# Mutating an antibody Fv against a Rotaria homeobox protein

The target was a homeobox domain-containing protein from Rotaria.

Target sequence: MVHEDFIWQFFAERAAQFVQVEKNFTNEQIQYLRQYYTTNKCPGIDEIEEIANHLNINGIIYQINLLNWFCGALIAELAVEQRRYEAKITAA

Starting antibody, with heavy (H:) and light (L:) chains each numbered sequentially: VH: QVQLVQSGAEVKKPGSSVKVSCKASGGSFLLTAIGWVRQAPGQGLEWMGVIVPIYGNTDYPQRFQGRVTITADESTATAYMELRSLRSDDTAVYYCARGNNFFIFFSPLHYWGQGTLVTVSS VL: DIQMTQSPSSLSASVGDRVTITCRASDMVFSALNWYQHKPGEAPKLLIYSASKLHTGVPSRFSGSGSGTDFTLTINNLQPEDFATYYCQQNLFSTASFGGGTKVEIK

Co-folded model of the target and the binder:
């Protein structure tokens, strides 16, 4: 119960940040990022450079935006997983 | 190739402070998270906290809150861990470690420094 | 804070054996569970991340399984170089925590 409130506050704060991060990308770029996420959810810096090159974007601001995008996508997935876990426990 | 090189061993007296450095090379310093882990003799690994250099934010376990400060110097690509009010049970090997990005959760520690022995004795 | 309970605290095994080490979290950590190998005089080394993913360069005789709260590290065909202490670590939140460790000794 106390743990549950902390987790949902954490997810809510990060969800708001994620909406702002996605505004830095076009719909076409988001499609590419979502496809990439299915194969690698936690890209390292070298992989972020590869993604940036593919999207033809440069500079540290875009690298930060990309890292934040993958962080946000992971948090969104964890929020869904947490909701499923709580549904299981409640039904038992 | 990523390397983390730590400062040398130290002998300290109870009540004093120690500041261990961790110089990163061969990779991005700003876009990663730098964590600190220690191991006292005969004990397991103990998490001490983390910094994300690009944002400067830190987080510490409650047991270290108030005694530890982790900082980063962008210009030298160096992280520091300062532990204050030293006690004999702070005798340990202190490691810095980092992952591949600036995620402070869900991301493992891919690279480790060589360790710094801090001995606290009277 | 999430407590990680590792068992056994130590074990003895022969070269060629299969060994199993378990790790239990006091609360849900999903797949945010890593395994490290630590030998005296060396820095810890990442073996497994995200519960079951093998880190680059780690031999395939190492495997990890589990999700949620119960996790297992398995070493098949134990080799002399596998004599070490193994630690699990949860990293779901920024205040990560380690298990107490399992020392694997060769008979």
């Amino acid at each position: 119960m106390v743990h549950e409130d902390f987790i949902w506050q954490f997810f809510a704060e990060r969800a708001a940040q994620f909406v702002q991060v996605e505004k830095n990308f076009t719909n076409e770029q988001i499609q590419y990022l979502r496809q990439y996420y299915t194969t690698n959810k936690c890209p390292g810096i070298d992989e972020i450079e590869e993604i940036a090159n593919h999207l033809n974007i440069n500079g540290i601001i875009y690298q930060i935006n990309l890292l934040n995008w993958f962080c946000g996508a992971l948090i969104a997935e964890l929020a869904v997983e947490q909701r499923r876990y709580e549904a299981k426990i409640t039904a038992a | 190739q990523v390397q983390l090189v730590q400062s040398g061993a130290e002998v300290k007296k109870p009540g004093s402070s120690v500041k261990v450095s961790c110089k990163a090379s061969g990779g991005s310093f700003l876009l990663t998270a730098i964590g600190w882990v220690r191991q006292a003799p005969g004990q397991g690994l103990e998490w001490m906290g983390v910094i994300v250099p690009i944002y400067g934010n830190t987080d510490y376990p409650q047991r270290f809150q108030g005694r530890v400060t982790i900082t980063a110097d962008e210009s030298t690509a160096t992280a520091y861990m300062e532990l204050r009010s030293l006690r004999s049970d702070d005798t340990a090997v202190y490691y810095c470690a980092r992952g591949n990005n600036f995620f402070i959760f869900f991301s493992p520690l891919h690279y480790w420094g060589q360790g710094t022995l801090v001995t606290v004795s009277s | 804070d999430i407590q990680m309970t590792q068992s056994p605290s130590s074990l003895s095994a022969s070269v060629g054996d299969r060994v199993t080490i378990t790790c239990r979290a006091s609360d849900m950590v999903f797949s945010a569970l890593n395994w490290y190998q630590h030998k005296p005089g060396e820095a810890p080394k990442l073996l497994i991340y995200s519960a079951s993913k093998l880190h680059t360069g780690v031999p395939s005789r190492f495997s990890g399984s589990g999700s949620g709260t119960d996790f297992t590290l398995t070493i098949n065909n134990l080799q002399p170089e596998d004599f070490a202490t193994y630690y699990c670590q949860q990293n779901l939140f920024s205040t990560a925590s380690f298990g107490g460790g399992t020392k694997v000794e060769i008979k």

All structures and binding effects described here were computed from models of the interface, and none was measured.

Variant 1. When H:Phe103 to His was introduced, the predicted complex was tighter. In CDR-H3, the phenylalanine had lain against target Cys42, Leu67, Phe70, Cys71 and Leu74 (unprefixed residues are always the target's). Histidine kept Leu67 and Cys71 and formed a hydrogen bond to Asn68, while H:Tyr55 lost its own bond to that residue. A ring with polar nitrogens probably suited this spot, where an amide interrupted a hydrophobic helix face. This variant became the parent sequence.

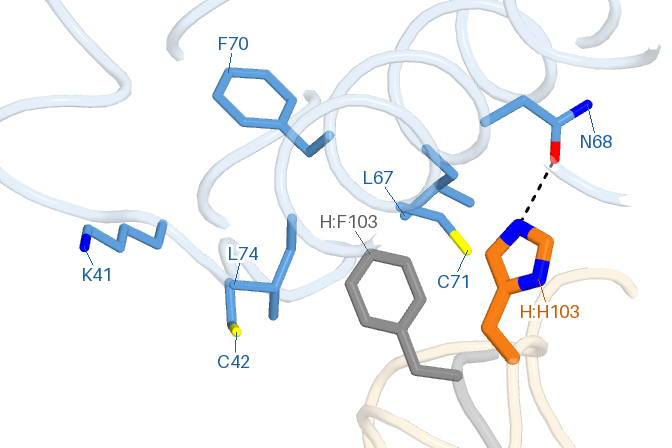
H:Phe103 (gray) to His (orange) is shown with target residues in blue, including Leu67, Asn68 and Cys71. Only one of the repeated predictions is pictured each time, with dashes for its possible hydrogen bonds; the text follows the consensus of the predictions, so the two can differ.

Variant 2. The thing to know about H:Asn100 to His together with H:Asn101 to Val is that the pair greatly weakened the predicted interaction. In CDR-H3, H:Asn100 had made a backbone-to-backbone hydrogen bond with Ile45, and H:Asn101 had grazed Pro43 and Leu67. The mutant could not be placed reliably on the target, leaving no new contacts to interpret. Neither mutation could be blamed alone, and both were dropped.

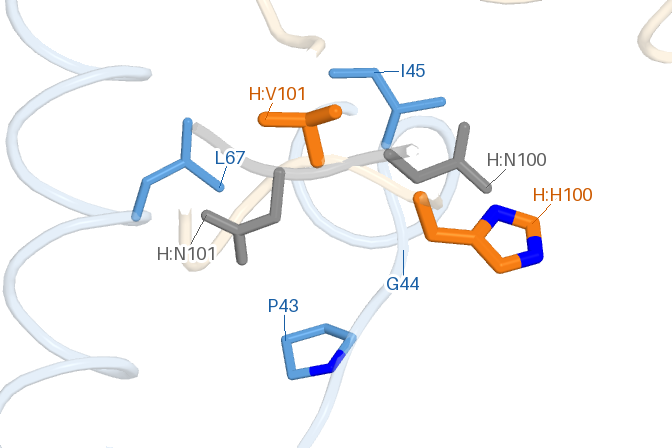
H:Asn100 to His and H:Asn101 to Val are shown with target Pro43, Gly44, Ile45 and Leu67.

Variant 3. H:Phe102 to Leu, when placed in the parent sequence, left predicted binding about where it was. This CDR-H3 ring had touched Ile64, Leu67 and Asn68, whereas the smaller leucine reached only Leu67. Hydrophobic contact with Leu67 may have been enough in this setting. The parent sequence kept phenylalanine.

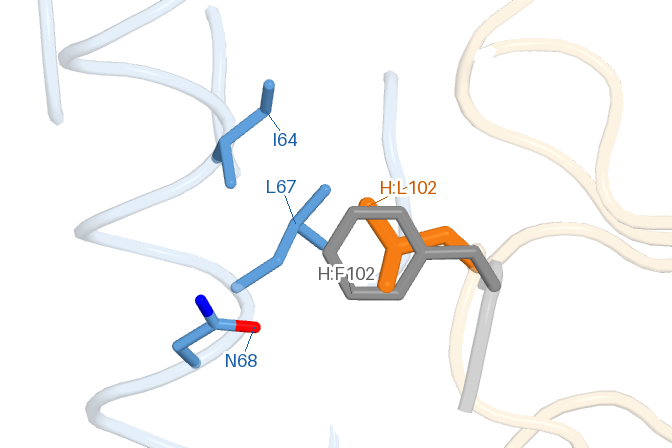
H:Phe102 to Leu is shown with target Ile64, Leu67 and Asn68.

Variant 4. What H:Asn100 to Asp did was sharply reduce predicted binding. The parent's backbone hydrogen bond to Ile45 gave way to a model with no dependable binding arrangement. Aspartate has nearly the shape of asparagine, but it carries a negative charge and its side chain cannot donate a hydrogen bond. Either difference could have been costly near the target's acidic Asp46. Asparagine stayed.

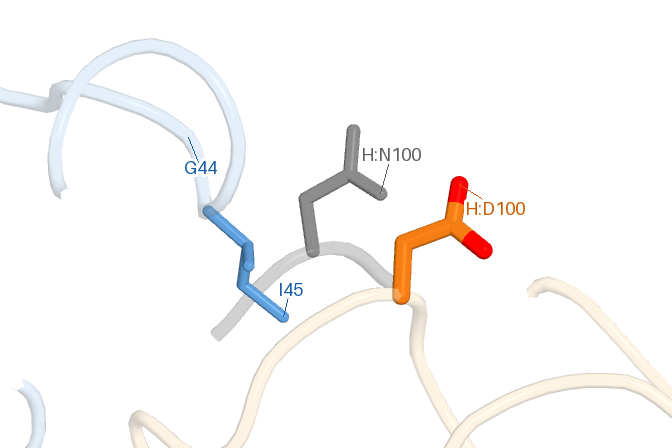
H:Asn100 to Asp is shown with target Gly44 and Ile45.

Variant 5. Once H:Tyr55 to Ile was made, the antibody was predicted to bind more loosely. The CDR-H2 tyrosine had only brushed Ile64 and Asn68, and isoleucine made no lasting contact with the target. So small a loss of contact did not readily explain the result. The mutation was not kept.

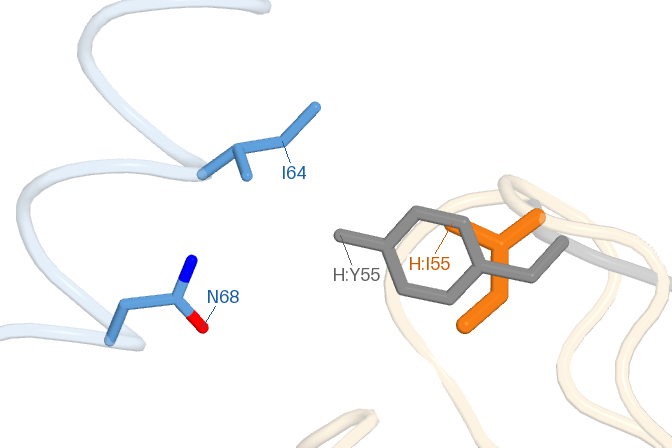
H:Tyr55 to Ile is shown with target Ile64 and Asn68.

Variant 6. When H:Ser28 to Phe was introduced, the modelled complex was far weaker. The serine, in CDR-H1, had been in marginal contact with Ile45, and with phenylalanine the antibody's position became uncertain. A bulky ring may have been hard to fit where a small polar group had sat, although no reliable structure could confirm a clash. Serine was retained.

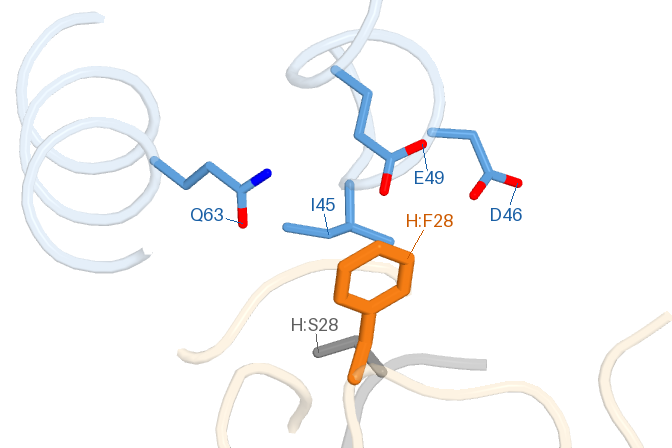
H:Ser28 to Phe is shown with target Ile45, Asp46, Glu49 and Gln63.

Variant 7. The thing to know about L:Phe30 to Met is that it weakened the computed interaction. The CDR-L1 ring had bridged two helical stretches, touching Ile7 and Phe11 on one and Leu78 and Gln82 on the other. Methionine reached only Leu78 and Glu81. The antibody also shifted, bringing CDR-H2 against Ile7, Phe10 and Phe11 while H:Leu31 and H:Phe102 came away from Ile64. The rigid ring probably held the orientation better than a flexible chain could, and it stayed in the parent sequence.

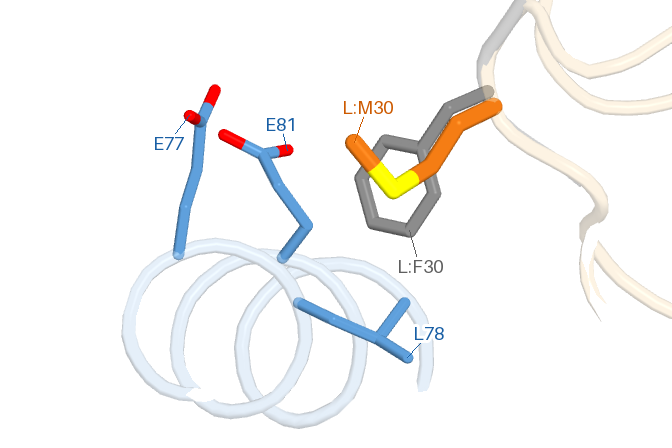
L:Phe30 to Met is shown with target Glu77, Leu78 and Glu81, with the parent antibody overlaid on the new pose.

Variant 8. H:Tyr55 to Ser, when placed in the parent sequence, left predicted binding essentially unchanged. Serine gave up the tyrosine's glancing contacts with Ile64 and Asn68, and CDR-H3 exchanged some of its packing. Since serine was tolerated, isoleucine's penalty probably came from something other than losing the ring, perhaps its branched shape or lack of a hydroxyl. The parent sequence kept tyrosine.

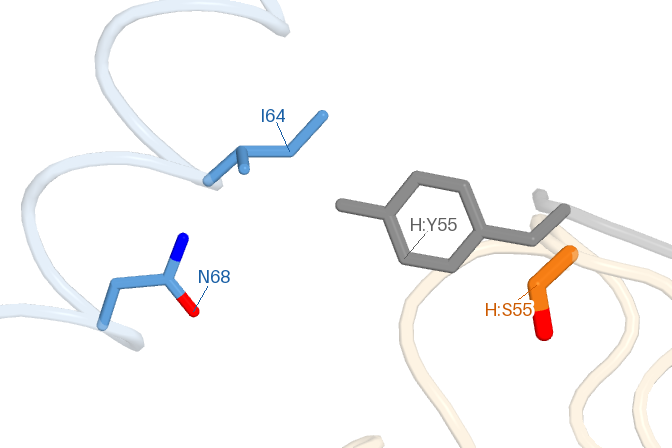
H:Tyr55 to Ser is shown with target Ile64 and Asn68.

Variant 9. What H:Phe106 to Tyr did, basically, was boost predicted binding. This CDR-H3 ring held on to Cys42 and Leu74 and traded Cys71 for Leu78. Its neighbour H:Phe105 gained Phe10, while H:Leu31 lost Ile45 and H:Phe102 lost Asn68. No hydrogen bond from the new hydroxyl to the target appeared, so the benefit may have come from reseating the aromatic rings on the hydrophobic surface. This variant became the parent sequence.

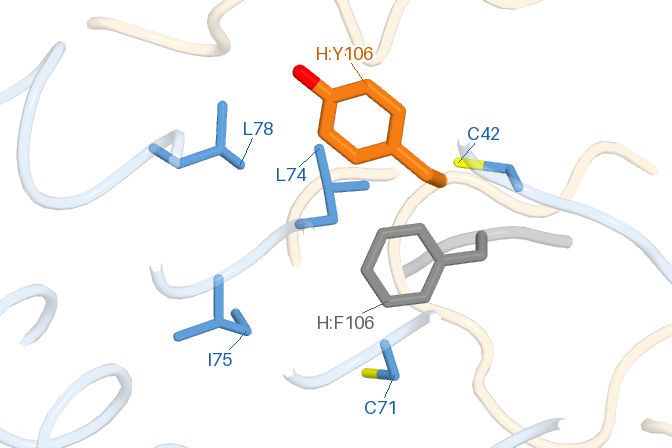
H:Phe106 to Tyr is shown with target Cys42, Cys71, Leu74 and Leu78.

Variant 10. Once H:Phe102 to Leu and L:Met28 to His were combined, the antibody was predicted to bind much more loosely. Leucine again kept Leu67 and lost Ile64, while the CDR-L1 histidine rested on Tyr85 as methionine had. H:His103 also lost Leu67, though H:Tyr55 regained its bond to Asn68. Thinner packing along that helix may have mattered, but the leucine alone had been harmless in the earlier parent, so the cause could not be assigned. The pair was discarded.

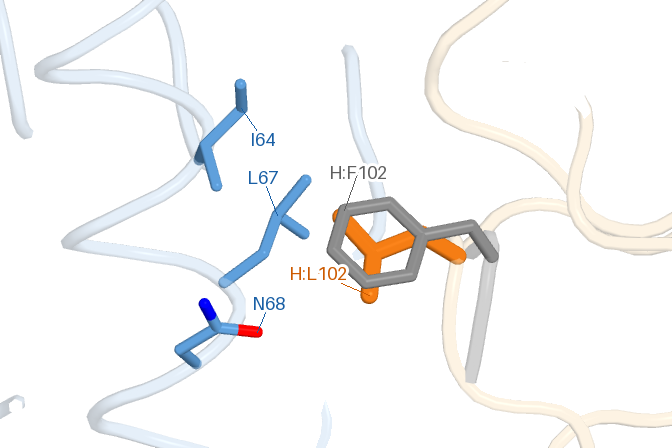
H:Phe102 to Leu is shown with target Ile64, Leu67 and Asn68.

Variant 11. When H:Leu30 to Phe and H:Leu31 to Pro were introduced in CDR-H1, the predicted complex was weaker. H:Leu30 had just reached Ile60, and phenylalanine settled against both Ile45 and Ile60. H:Leu31, however, had covered Ile60, Gln63, Ile64 and Leu67, whereas proline merely skimmed Ile60. H:His103 also lost its hydrogen bond to Asn68. The losses plausibly outweighed the gains, though neither mutation was tested alone. Both leucines stayed.

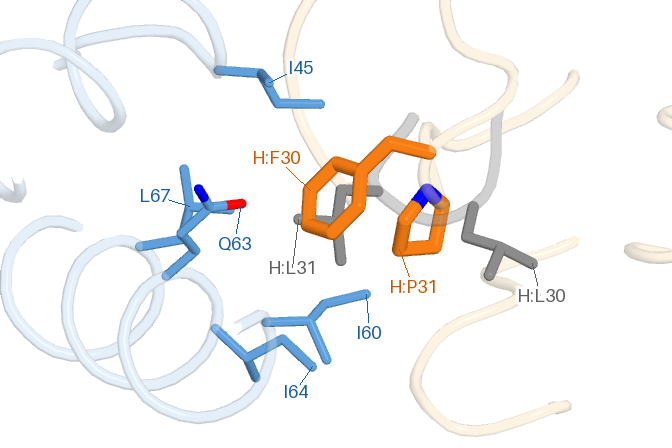
H:Leu30 to Phe and H:Leu31 to Pro are shown with target Ile45, Ile60, Gln63, Ile64 and Leu67.

Variant 12. The thing to know about H:Val52 to Thr with L:Met28 to His is that together they strengthened the predicted interaction. Neither valine nor threonine at the CDR-H2 position touched the target consistently. In the light chain, methionine's packing against Tyr85 was replaced by a hydrogen bond from the backbone of L:His28 to target His3. That bond may have helped, but the same histidine had lacked it in variant 10, so its effect probably depended on context. The pair entered the parent sequence, with neither mutation earning separate credit.

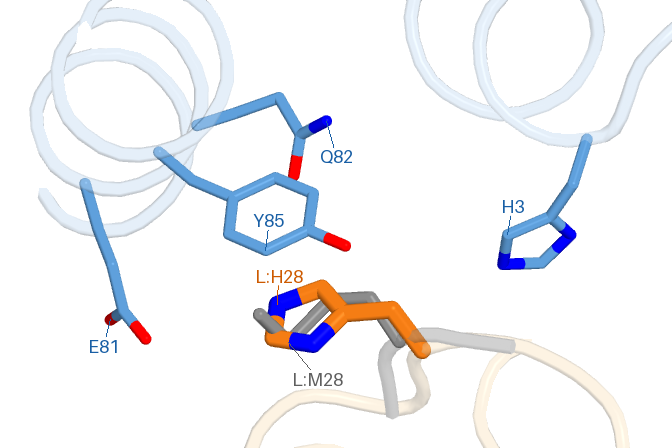
L:Met28 to His is shown with target His3, Glu81, Gln82 and Tyr85.

Variant 13. H:Asn101 to Leu, when placed in the parent sequence, shifted predicted binding very unfavorably. Asparagine had lightly touched Pro43 and Leu67, and leucine kept only the faint contact with Leu67. The antibody moved, gaining contacts with Pro43, Asp46 and Glu49 but losing the backbone bond from H:Asn100 to Ile45 and the packing of H:Ile54 on Ile64 and H:His103 on Leu67. The asparagine may therefore have helped shape CDR-H3 despite its slight contact. It was retained.

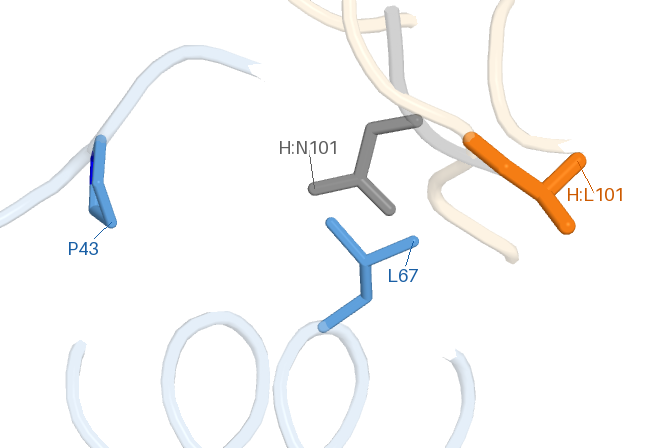
H:Asn101 to Leu is shown with target Pro43 and Leu67.

Variant 14. What H:Ile104 to Val did was leave computed binding much as it was. Although this position lay between interface residues in CDR-H3, neither side chain engaged the target steadily, which probably explains why removing one carbon mattered little. Isoleucine stayed.

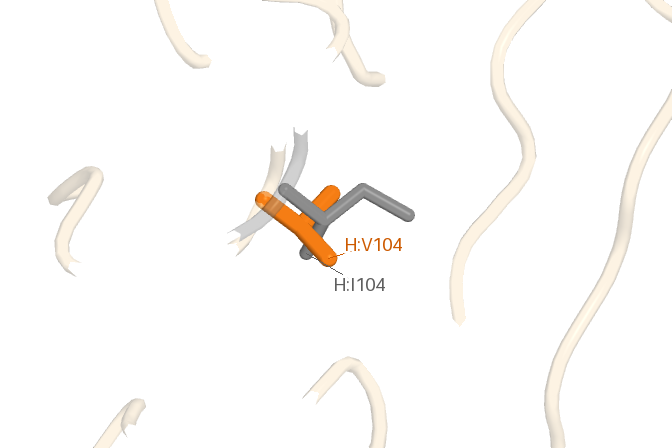
H:Ile104 to Val is shown with no target residue near enough to draw.

Variant 15. Once H:Asn100 to Leu was made, the antibody was predicted to bind far more loosely. In this parent, asparagine had packed against Ile45 and hydrogen-bonded to Asp46, besides making its backbone bond with Ile45. Leucine preserved the backbone bond and touched Gly44, but offered Asp46 no partner. H:Tyr106 also lost Cys42, and L:Phe93 lost His3. Taken with the aspartate result, this suggested that the neutral amide itself mattered. The mutation was dropped.

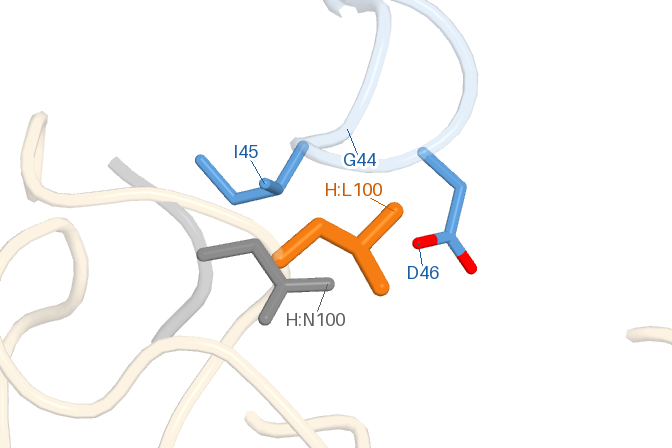
H:Asn100 to Leu is shown with target Gly44, Ile45 and Asp46.

The best design was variant 12, which carried H:Val52 to Thr, H:Phe103 to His, H:Phe106 to Tyr and L:Met28 to His. It was predicted to bind far better than the starting antibody, and its interface was modelled with confidence.

Final sequence: VH: QVQLVQSGAEVKKPGSSVKVSCKASGGSFLLTAIGWVRQAPGQGLEWMGVITPIYGNTDYPQRFQGRVTITADESTATAYMELRSLRSDDTAVYYCARGNNFHIFYSPLHYWGQGTLVTVSS VL: DIQMTQSPSSLSASVGDRVTITCRASDHVFSALNWYQHKPGEAPKLLIYSASKLHTGVPSRFSGSGSGTDFTLTINNLQPEDFATYYCQQNLFSTASFGGGTKVEIK

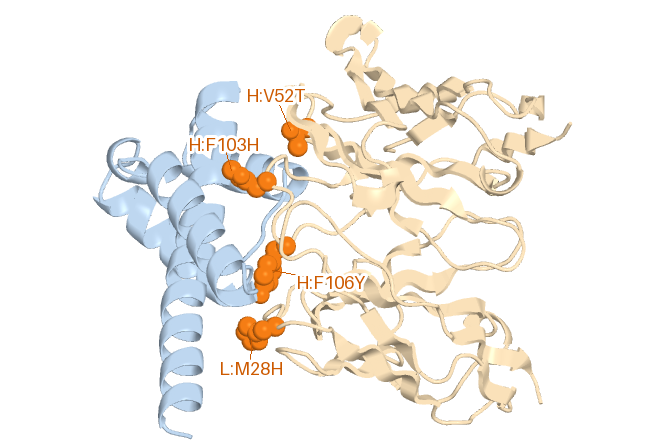
The final complex is shown with the target in pale blue, the antibody in pale orange and the mutated side chains as orange spheres.

The predictions favored broad hydrophobic coverage of this target's helices. H:Leu30, H:Leu31, H:Ile54 and H:Phe102 covered the stretch from Ile60 to Leu67. H:Phe105 and H:Tyr106 met Leu74 and Leu78, while L:Phe30 and L:Phe93 reached the helix around Ile7. Where single mutations tested these sites, tyrosine was preferred to phenylalanine at H:106, and phenylalanine to methionine at L:30.

They also favored well-placed polar groups: histidine at H:103 for Asn68, asparagine at H:100 for Ile45 and Asp46, and asparagine at H:101, perhaps for loop shape. H:Thr52 and L:His28 were supported only as a pair.

The models disfavored aspartate or leucine at H:100, leucine at H:101, a bulky ring at H:28 and isoleucine at H:55. They also disfavored pairing H:Phe30 with H:Pro31, or H:Leu102 with L:His28. Although much of the target's surface was hydrophobic, every variant that replaced a polar side chain with a hydrophobic one was predicted to bind less well.